The binder, an antibody Fv, covers a mostly helical surface on a DUF1871 domain-containing protein from Planctomycetaceae, where exposed leucines and tyrosines lie among charged and small polar side chains. All the structures and binding outcomes described here come from computation, and none is an experimental measurement.

Target sequence: MKLNIENRKYEFVLRSLHERWDPIGIYSEDAPYDEYARYASGVIKLLELGSQVNEIYDYLFSVETLSIGLKGDPKRTLEFAEWIKDSYSDEFK

Starting binder: VH: EVQLVESGGGLVQPGGSLRLSCAASGFTLASYGMHWVRQAPGKGLEWVASIILVEDLIYYADSVKGRFTISADTSKNTAYLQMNSLRAEDTAVYYCARGLSVIVFDYWGQGTLVTVSS VL: DIQMTQSPSSLSASVGDRVTITCRASQSIDYKLAWYQQKPGKAPKLLIYSATTLQSGVPSRFSGSRSGTDFTLTISSLQPEDFATYYCQQFFNNTATFGQGTKVEIK

Folding the sequences together gives this model.
Amino acid sequence: MKLNIENRKYEFVLRSLHERWDPIGIYSEDAPYDEYARYASGVIKLLELGSQVNEIYDYLFSVETLSIGLKGDPKRTLEFAEWIKDSYSDEFK
Amino acid sequence: EVQLVESGGGLVQPGGSLRLSCAASGFTLASYGMHWVRQAPGKGLEWVASIILVEDLIYYADSVKGRFTISADTSKNTAYLQMNSLRAEDTAVYYCARGLSVIVFDYWGQGTLVTVSS
Amino acid sequence: DIQMTQSPSSLSASVGDRVTITCRASQSIDYKLAWYQQKPGKAPKLLIYSATTLQSGVPSRFSGSRSGTDFTLTISSLQPEDFATYYCQQFFNNTATFGQGTKVEIK
């Protein structure tokens, strides 16, 4: 009641980015959800467009390697892209 | 397969206008960024404009601000460059290119020639 | 604005040579630099991004490095298909600036 669907979608994706993807490795149980917050809206946009897993992967891998500047982990990032596409669909069907 | 096809180039007089199109296939335009990079005959590469659709961001090179407008029609999977107040120094091959969350160009079209001459 | 000074403007080399091309940024750009290859009459092709990371499908003879604001593209053993013009490009501050290019010619 207090949160609309858009806020619930944002919180779901924000938590998923920190708890399940976390390419930097900064998540802990008490950590704030602030490191990946700027990418949550982009991920939501891709999910709402019905983007394919490879398109979600391309965005996340570019964040990892170009925006953050890490070497990148293709396997983990692909697995997360697969997981978030399925989980988001199930959660907000 | 990712393909980008530019069109709309041609001969135009100084002060004139021209609209370039970049038809994308093999990917959903809305999930990526699209960019224009130009190359004057015998010269190097010059970035012109970017639209990063995933993040709803638009950027222009200083040399074209106020004269050029980048846009996209996601229903047609096509990006555009509206070029106004054209000058002789705008003469170049104009490439469209795909990018992601930043201004880096992983796929390029074949280019379309714009000639600005009296 | 960020200026990219690329050197040399051209070089001549033989197949098998080690080739080194440099770019200097006018200010710190962190690792936000890409390298492109362009053959005559063709669109450029991305080789390296984030200063050191090879794009998928690019041969391992290409490598990138950074020392402060100096960036280097190295071709460890030049092949016939590597004769081309190479450009560096910064992508710091949501802008893009190319170096002027380095033409690699057959000796």

Numbering runs sequentially along each chain, without an antibody numbering scheme. At the outset, heavy-chain CDR-H1 meets target Ser51, Glu55 and Asp58, while CDR-H2 lies against Gly42, Lys45, Leu46 and Tyr59. CDR-H3 follows the helix from Asp58 to Ser67, and the light chain gathers around target Leu66.

## Step 1: heavy-chain position 32

The run begins by changing heavy-chain tyrosine 32 to asparagine. This CDR-H1 tyrosine packs against target Glu55 and Asp58 and hydrogen-bonds to Asp58. The predicted effect on affinity is detrimental. Asn32 makes no stable contact, probably because it is too short, and neighbouring heavy-chain Ser31 loses its hydrogen bond to target Ser51. The starting design remains the running best.

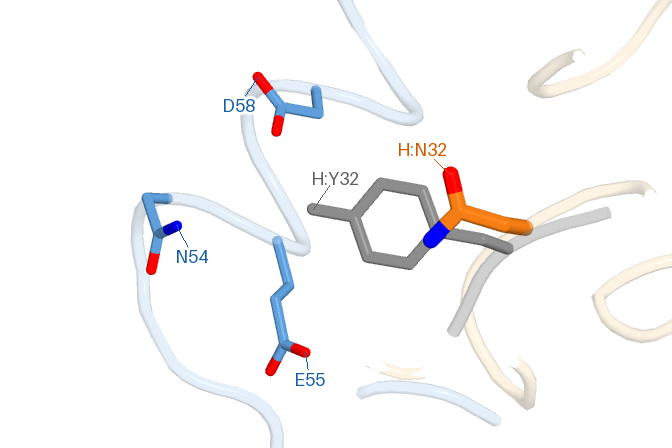
Heavy-chain tyrosine 32 to asparagine, with the old side chain in gray, the new one in orange, and target Asn54, Glu55 and Asp58 in blue. These views use one predicted model apiece and draw its polar contacts as dashes; a bond that most other predictions lack is treated as absent in the text.

## Step 2: heavy-chain 56 and light-chain 49

Here heavy-chain aspartate 56 goes to glutamate, and light-chain tyrosine 49 to phenylalanine. Asp56, in CDR-H2, forms a salt bridge with target Lys45; Tyr49, a framework residue, rests on target Leu66. The modelled complex binds far less tightly than the running best. The variant cannot be placed on the target with confidence, so we cannot tell whether the longer acid, the missing hydroxyl or both are responsible.

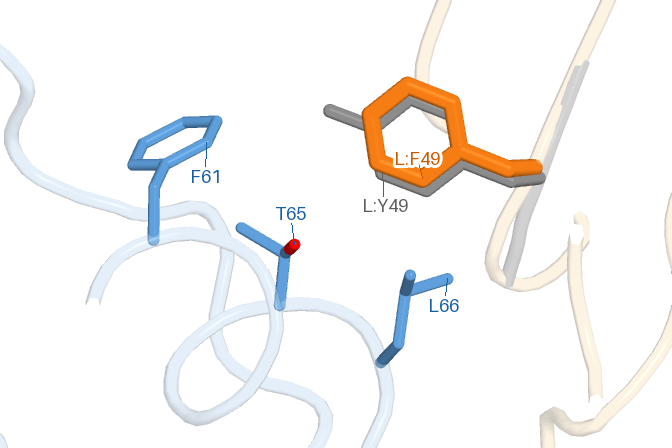
Light-chain tyrosine 49 to phenylalanine, overlaid on the earlier pose, near target Phe61, Thr65 and Leu66.

## Step 3: heavy-chain position 28

The substitution is heavy-chain threonine 28 to histidine, in CDR-H1. The threonine hydrogen-bonds to target Glu55 through both backbone and side chain. With histidine in place, the binder is predicted to hold the target about as before. His28 preserves those bonds and adds packing against Glu55, suggesting that either polar side chain can serve. Threonine stays.

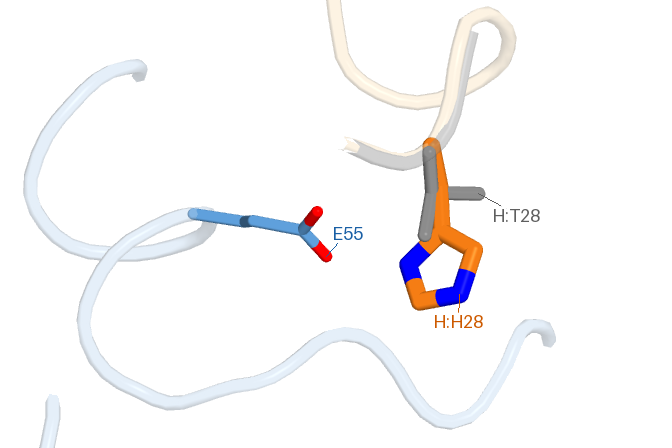
Heavy-chain threonine 28 to histidine, beside target Glu55.

## Step 4: heavy-chain position 32

Next comes heavy-chain tyrosine 32 to glutamate, replacing the ring that lies on target Glu55 and Asp58. Built from the running best, this variant is predicted to be much the weaker binder. No reliable pose emerges. Besides giving up the ring, it would put a negative charge beside the target's acids, which plausibly repel it.

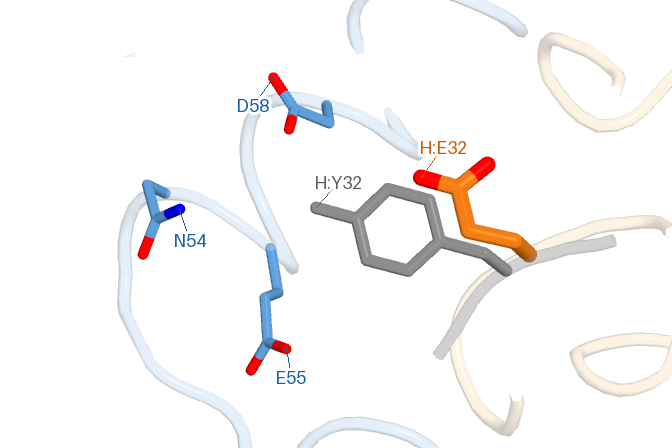
Heavy-chain tyrosine 32 to glutamate, with target Asn54, Glu55 and Asp58.

## Step 5: light-chain position 53

This step changes light-chain threonine 53 to serine, at a CDR-L2 position with no lasting target contact. The computed effect on affinity is beneficial, and the variant becomes the running best. Ser53 does not engage the target either, so the contacts leave this gain unexplained.

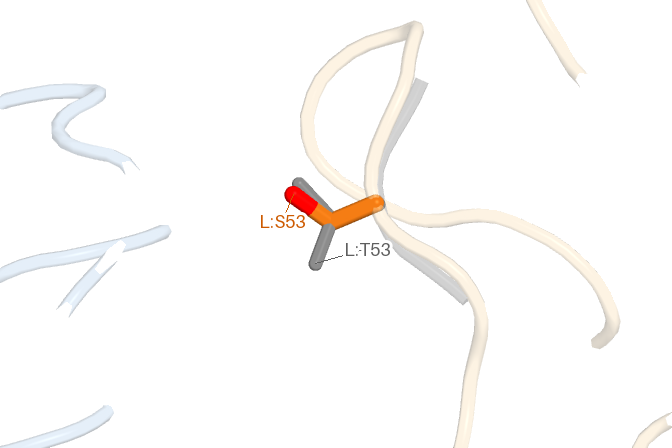
Light-chain threonine 53 to serine, with no target residue near enough to draw.

## Step 6: heavy-chain position 55

In CDR-H2, we have heavy-chain glutamate 55 to leucine. The glutamate packs against target Tyr59 and hydrogen-bonds to it. The complex is predicted to be far weaker than that of the running best, and its arrangement is uncertain. Leucine has similar bulk but no charge or polarity, so the acidic group may be what matters here.

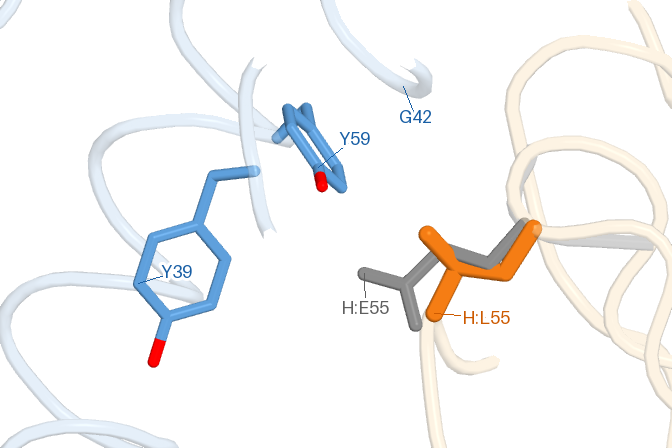
Heavy-chain glutamate 55 to leucine, superposed on the earlier pose, with target Tyr39, Gly42 and Tyr59.

## Step 7: heavy-chain position 32

Changing heavy-chain tyrosine 32 to phenylalanine keeps the ring that contacts target Glu55 and Asp58 but removes its hydroxyl. With this substitution, the binder is expected to hold the target much more loosely. The model finds no trustworthy placement. The hydroxyl's bond to Asp58 is the likely loss, though it cannot be the whole story, since asparagine also lacks that bond and costs less.

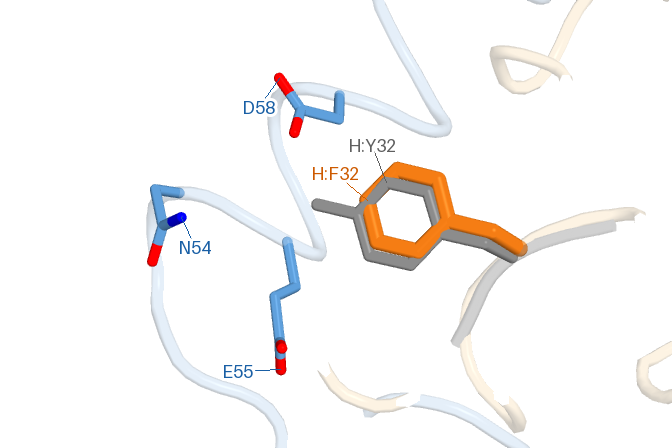
Heavy-chain tyrosine 32 to phenylalanine, laid onto the earlier pose, with target Asn54, Glu55 and Asp58.

## Step 8: heavy-chain position 32

The substitution of heavy-chain tyrosine 32 to asparagine returns, now alongside light-chain Ser53, again replacing the partner of target Glu55 and Asp58. Against the running best, the variant is the weaker binder in the prediction. Asn32 holds no contact, and heavy-chain Ser31 stops packing on target Glu55, hinting that the tyrosine also helps position its neighbour.

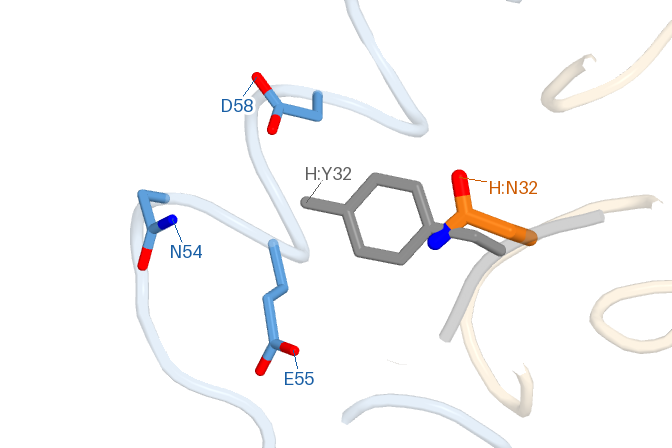
Heavy-chain tyrosine 32 to asparagine, near target Asn54, Glu55 and Asp58.

## Step 9: heavy-chain position 31

Now the change is heavy-chain serine 31 to isoleucine. This CDR-H1 serine hydrogen-bonds to target Ser51 and packs against target Glu55. The modelled effect on affinity is unfavourable.

Ile31 packs on target Leu46 and Glu55, and heavy-chain Glu55 gains a salt bridge to target Arg38. However, the Ser51 bond goes, heavy-chain Thr28 loses its side-chain bond to target Glu55, and heavy-chain Tyr32 loses both its Glu55 packing and its Asp58 bond. The extra bulk seems to unsettle the loop.

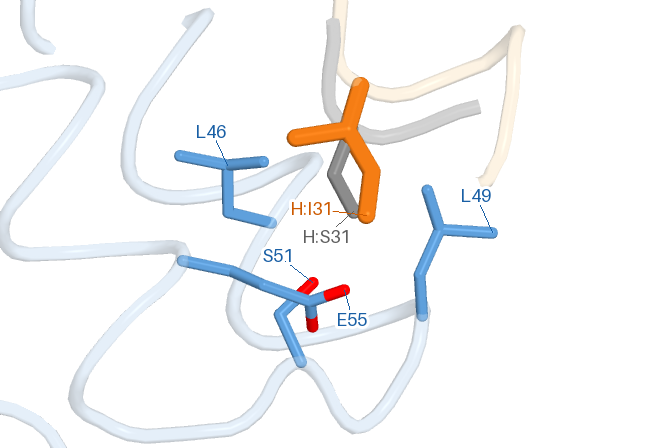
Heavy-chain serine 31 to isoleucine, among target Leu46, Leu49, Ser51 and Glu55.

## Step 10: heavy-chain 55 and 102

This variant combines heavy-chain glutamate 55 to arginine with heavy-chain valine 102 to leucine. The glutamate bonds to target Tyr59, while the CDR-H3 valine packs on target Leu66 and Ser67. The computed complex binds far less tightly than the running best and has no dependable pose. Charge reversal is a reasonable suspect after step 6, but the larger leucine may contribute too.

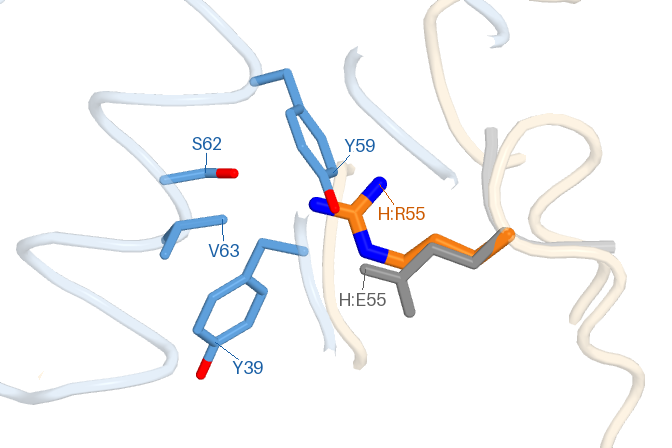
Heavy-chain glutamate 55 to arginine, overlaid on the earlier pose, with target Tyr39, Tyr59, Ser62 and Val63.

## Step 11: heavy-chain position 101

In CDR-H3, the substitution is heavy-chain serine 101 to arginine. The serine packs on target Tyr59 and hydrogen-bonds to Ser62 and Ser67. With arginine, predicted binding stays about the same, and the change is not kept.

Arg101 spreads across target Tyr39, Tyr59, Ser62 and Val63, retaining the Ser67 bond but not the one to Ser62. Elsewhere, heavy-chain Ala30 gains packing on target Leu49, and heavy-chain Ser31 a bond to target Glu55. These gains may only offset the lost bond and the cost of ordering a long side chain.

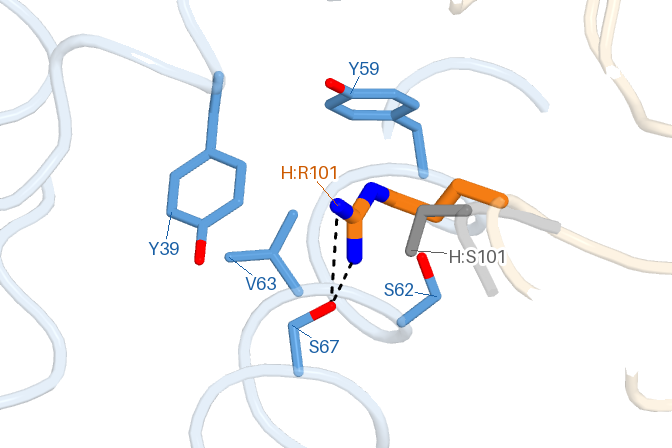
Heavy-chain serine 101 to arginine, with target Tyr39, Tyr59, Ser62, Val63 and Ser67.

## Step 12: heavy-chain position 31

Here we have heavy-chain serine 31 to histidine, at the residue facing target Ser51 and Glu55. This variant of the running best comes out as the weaker binder in the model. His31 hydrogen-bonds to both and also reaches target Leu46 and Leu49, yet heavy-chain Thr28 loses its side-chain bond to target Glu55. Isoleucine does the same to Thr28, suggesting that bulk here disturbs the loop regardless of polarity.

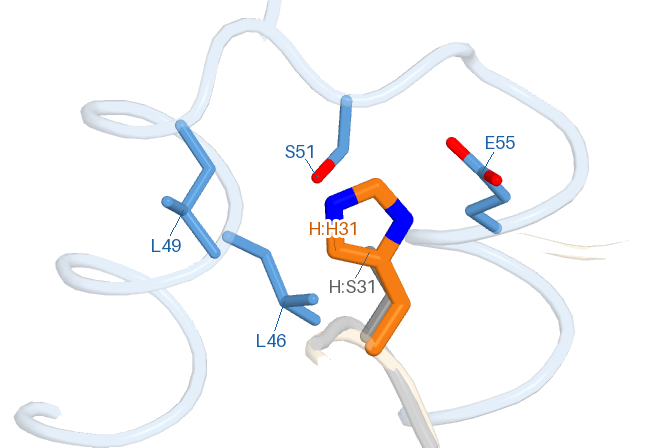
Heavy-chain serine 31 to histidine, among target Leu46, Leu49, Ser51 and Glu55.

## Step 13: heavy-chain position 100

This step takes heavy-chain leucine 100 to valine. The CDR-H3 leucine lies against target Asp58 and Ser62. The predicted effect on affinity is strongly beneficial, making this the new running best.

Val100 packs on target Tyr59 and Ser62, trading an acidic neighbour for an aromatic one that probably suits a hydrocarbon better. Meanwhile, heavy-chain Val54 leaves target Gly42, and heavy-chain Ser101 loses its bond to target Ser67. The shorter side chain may seat the loop more comfortably, though the contacts hardly account for so large a gain.

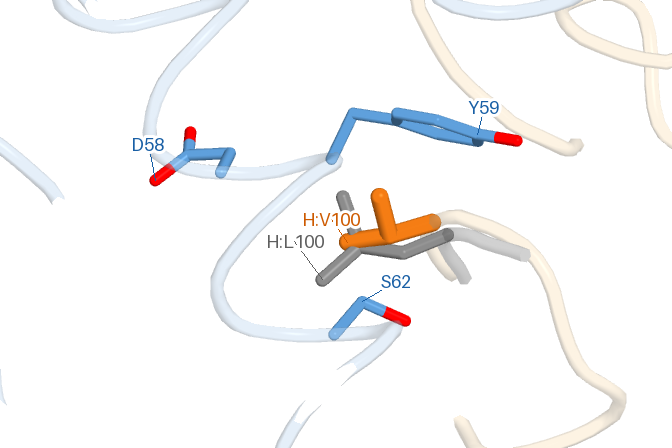
Heavy-chain leucine 100 to valine, against target Asp58, Tyr59 and Ser62.

## Step 14: heavy-chain 101 and 103

Within CDR-H3, heavy-chain serine 101 goes to asparagine and isoleucine 103 to proline. The serine now packs on target Tyr59 and bonds to Ser62; the isoleucine has no steady partner. The modelled complex binds more tightly than the running best, and both substitutions are carried forward.

Asn101 keeps the serine's contacts and restores the bond to target Ser67, as its longer amide might allow. Pro103 makes no lasting contact but could stiffen the loop. Neither is tested alone, so the credit belongs to the pair.

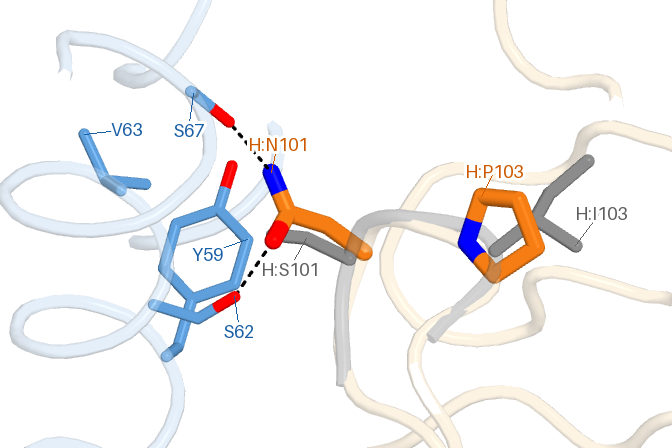
Heavy-chain serine 101 to asparagine and isoleucine 103 to proline, with target Tyr59, Ser62, Val63 and Ser67.

## Step 15: heavy-chain 30 and light-chain 31

The substitutions are heavy-chain alanine 30 to glycine and light-chain tyrosine 31 to asparagine. Ala30 only grazes target Lys45 and Leu49. Tyr31, in CDR-L1, hydrogen-bonds to the target backbone from Leu66 through Gly69 and packs on Ile68 and Gly69. With both changes, the binder is expected to bind much as before, and neither is kept.

Gly30 remains peripheral, and Asn31 retains only the Gly69 bond. Light-chain Lys32 picks up a bond to the target Leu66 backbone, which may compensate.

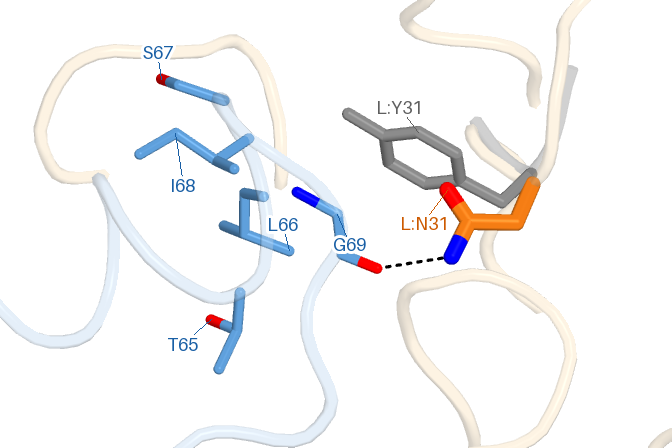
Light-chain tyrosine 31 to asparagine, along target Thr65, Leu66, Ser67, Ile68 and Gly69.

## Step 16: heavy-chain position 55

Changing heavy-chain glutamate 55 to aspartate shortens the acid that packs on and bonds to target Tyr59. In the prediction, the variant is neither stronger nor weaker than the running best, so glutamate stays. Asp55 merely brushes target Gly42 and Tyr59. The hydrogen bond therefore looks dispensable; given the leucine result, charge or polarity probably matters more.

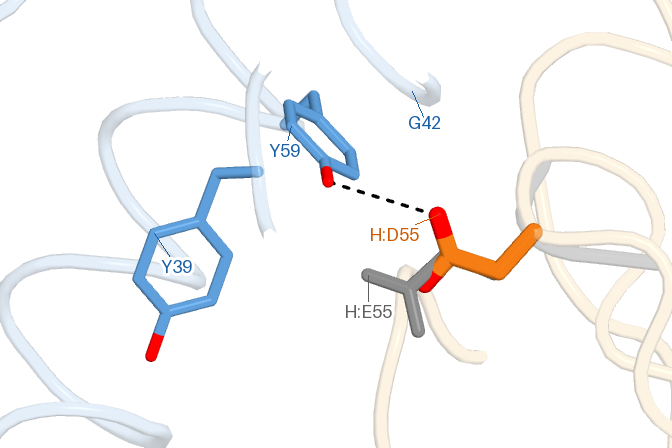
Heavy-chain glutamate 55 to aspartate, near target Tyr39, Gly42 and Tyr59.

## Step 17: heavy-chain 54 and light-chain 49

This step pairs heavy-chain valine 54 to asparagine with light-chain tyrosine 49 to phenylalanine. The CDR-H2 valine packs on target Leu46 and Tyr59, and the tyrosine on target Thr65 and Leu66. The computed effect on affinity is severely detrimental.

The binder shifts. Asn54 exchanges its packing for a hydrogen bond to target Tyr59, while Phe49 keeps the tyrosine's partners. Heavy-chain Thr28 and Ser31 give up contacts with target Glu55 and Ser51, moving toward Leu49, Gly42 and Tyr59. An amide on a hydrophobic patch could explain this, but Phe49 also features in step 2 and cannot be excluded.

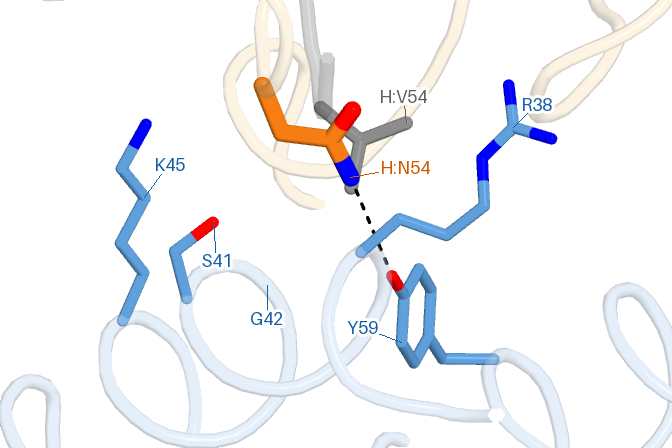
Heavy-chain valine 54 to asparagine, with the old binder laid onto the new pose, near target Arg38, Ser41, Gly42, Lys45 and Tyr59.

## Step 18: heavy-chain position 32

With the altered CDR-H3 in place, the substitution is again heavy-chain tyrosine 32 to asparagine, removing the ring from target Glu55 and Asp58. The complex is predicted to bind less tightly than the running best. Asn32 finds no stable partner, while heavy-chain Thr28 loses its backbone bond to target Glu55 and heavy-chain Ser31 its packing there. The tyrosine again appears to support the surrounding loop.

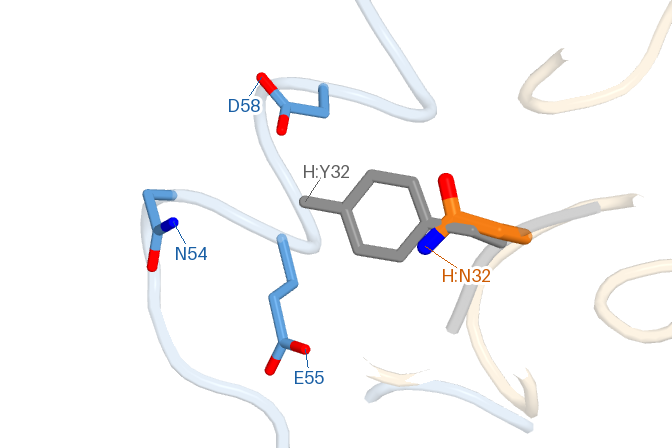
Heavy-chain tyrosine 32 to asparagine, beside target Asn54, Glu55 and Asp58.

## The final design and what the target favours

The best design is the one from step 14, carrying light-chain Ser53 and heavy-chain Val100, Asn101 and Pro103. It is predicted to bind far more tightly than the starting design, with a confidently modelled interface.

Final binder: VH: EVQLVESGGGLVQPGGSLRLSCAASGFTLASYGMHWVRQAPGKGLEWVASIILVEDLIYYADSVKGRFTISADTSKNTAYLQMNSLRAEDTAVYYCARGVNVPVFDYWGQGTLVTVSS VL: DIQMTQSPSSLSASVGDRVTITCRASQSIDYKLAWYQQKPGKAPKLLIYSATSLQSGVPSRFSGSRSGTDFTLTISSLQPEDFATYYCQQFFNNTATFGQGTKVEIK

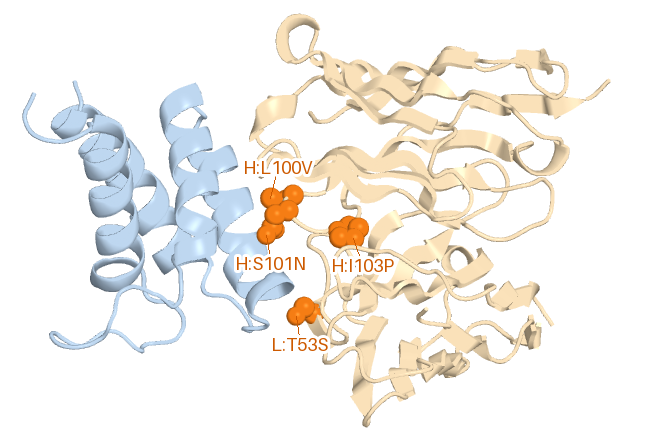
The whole final complex, with the target in pale blue, the binder in pale orange, and side chains that differ from the start as orange spheres.

Around target Ser51, Glu55 and Asp58, the predictions favour tyrosine at heavy-chain 32, a small serine at 31, and a hydrogen-bonding residue at 28. Around target Tyr59, they favour valine over leucine at heavy-chain 100 and an acid at 55. Asparagine at heavy-chain 101, reaching target Ser62 and Ser67, is favoured together with proline at 103.

The best model also keeps heavy-chain Val54 on target Leu46 and Tyr59, and heavy-chain Asp56 paired with target Lys45. Target Leu66 is enclosed by hydrophobic and aromatic side chains: heavy-chain Val102 and Val104, and light-chain Tyr49 and Phe91. Light-chain Tyr31 and Ser50 bond to the nearby target backbone, and serine is preferred at light-chain 53 for no visible reason.

The predictions argue against replacing heavy-chain Tyr32, even with phenylalanine, against bulk at heavy-chain 31, and against a hydrophobic residue at heavy-chain 55. Heavy-chain Asn54, Arg55, Glu56 and Leu102, and light-chain Phe49, warrant caution, though each fares poorly only as part of a pair.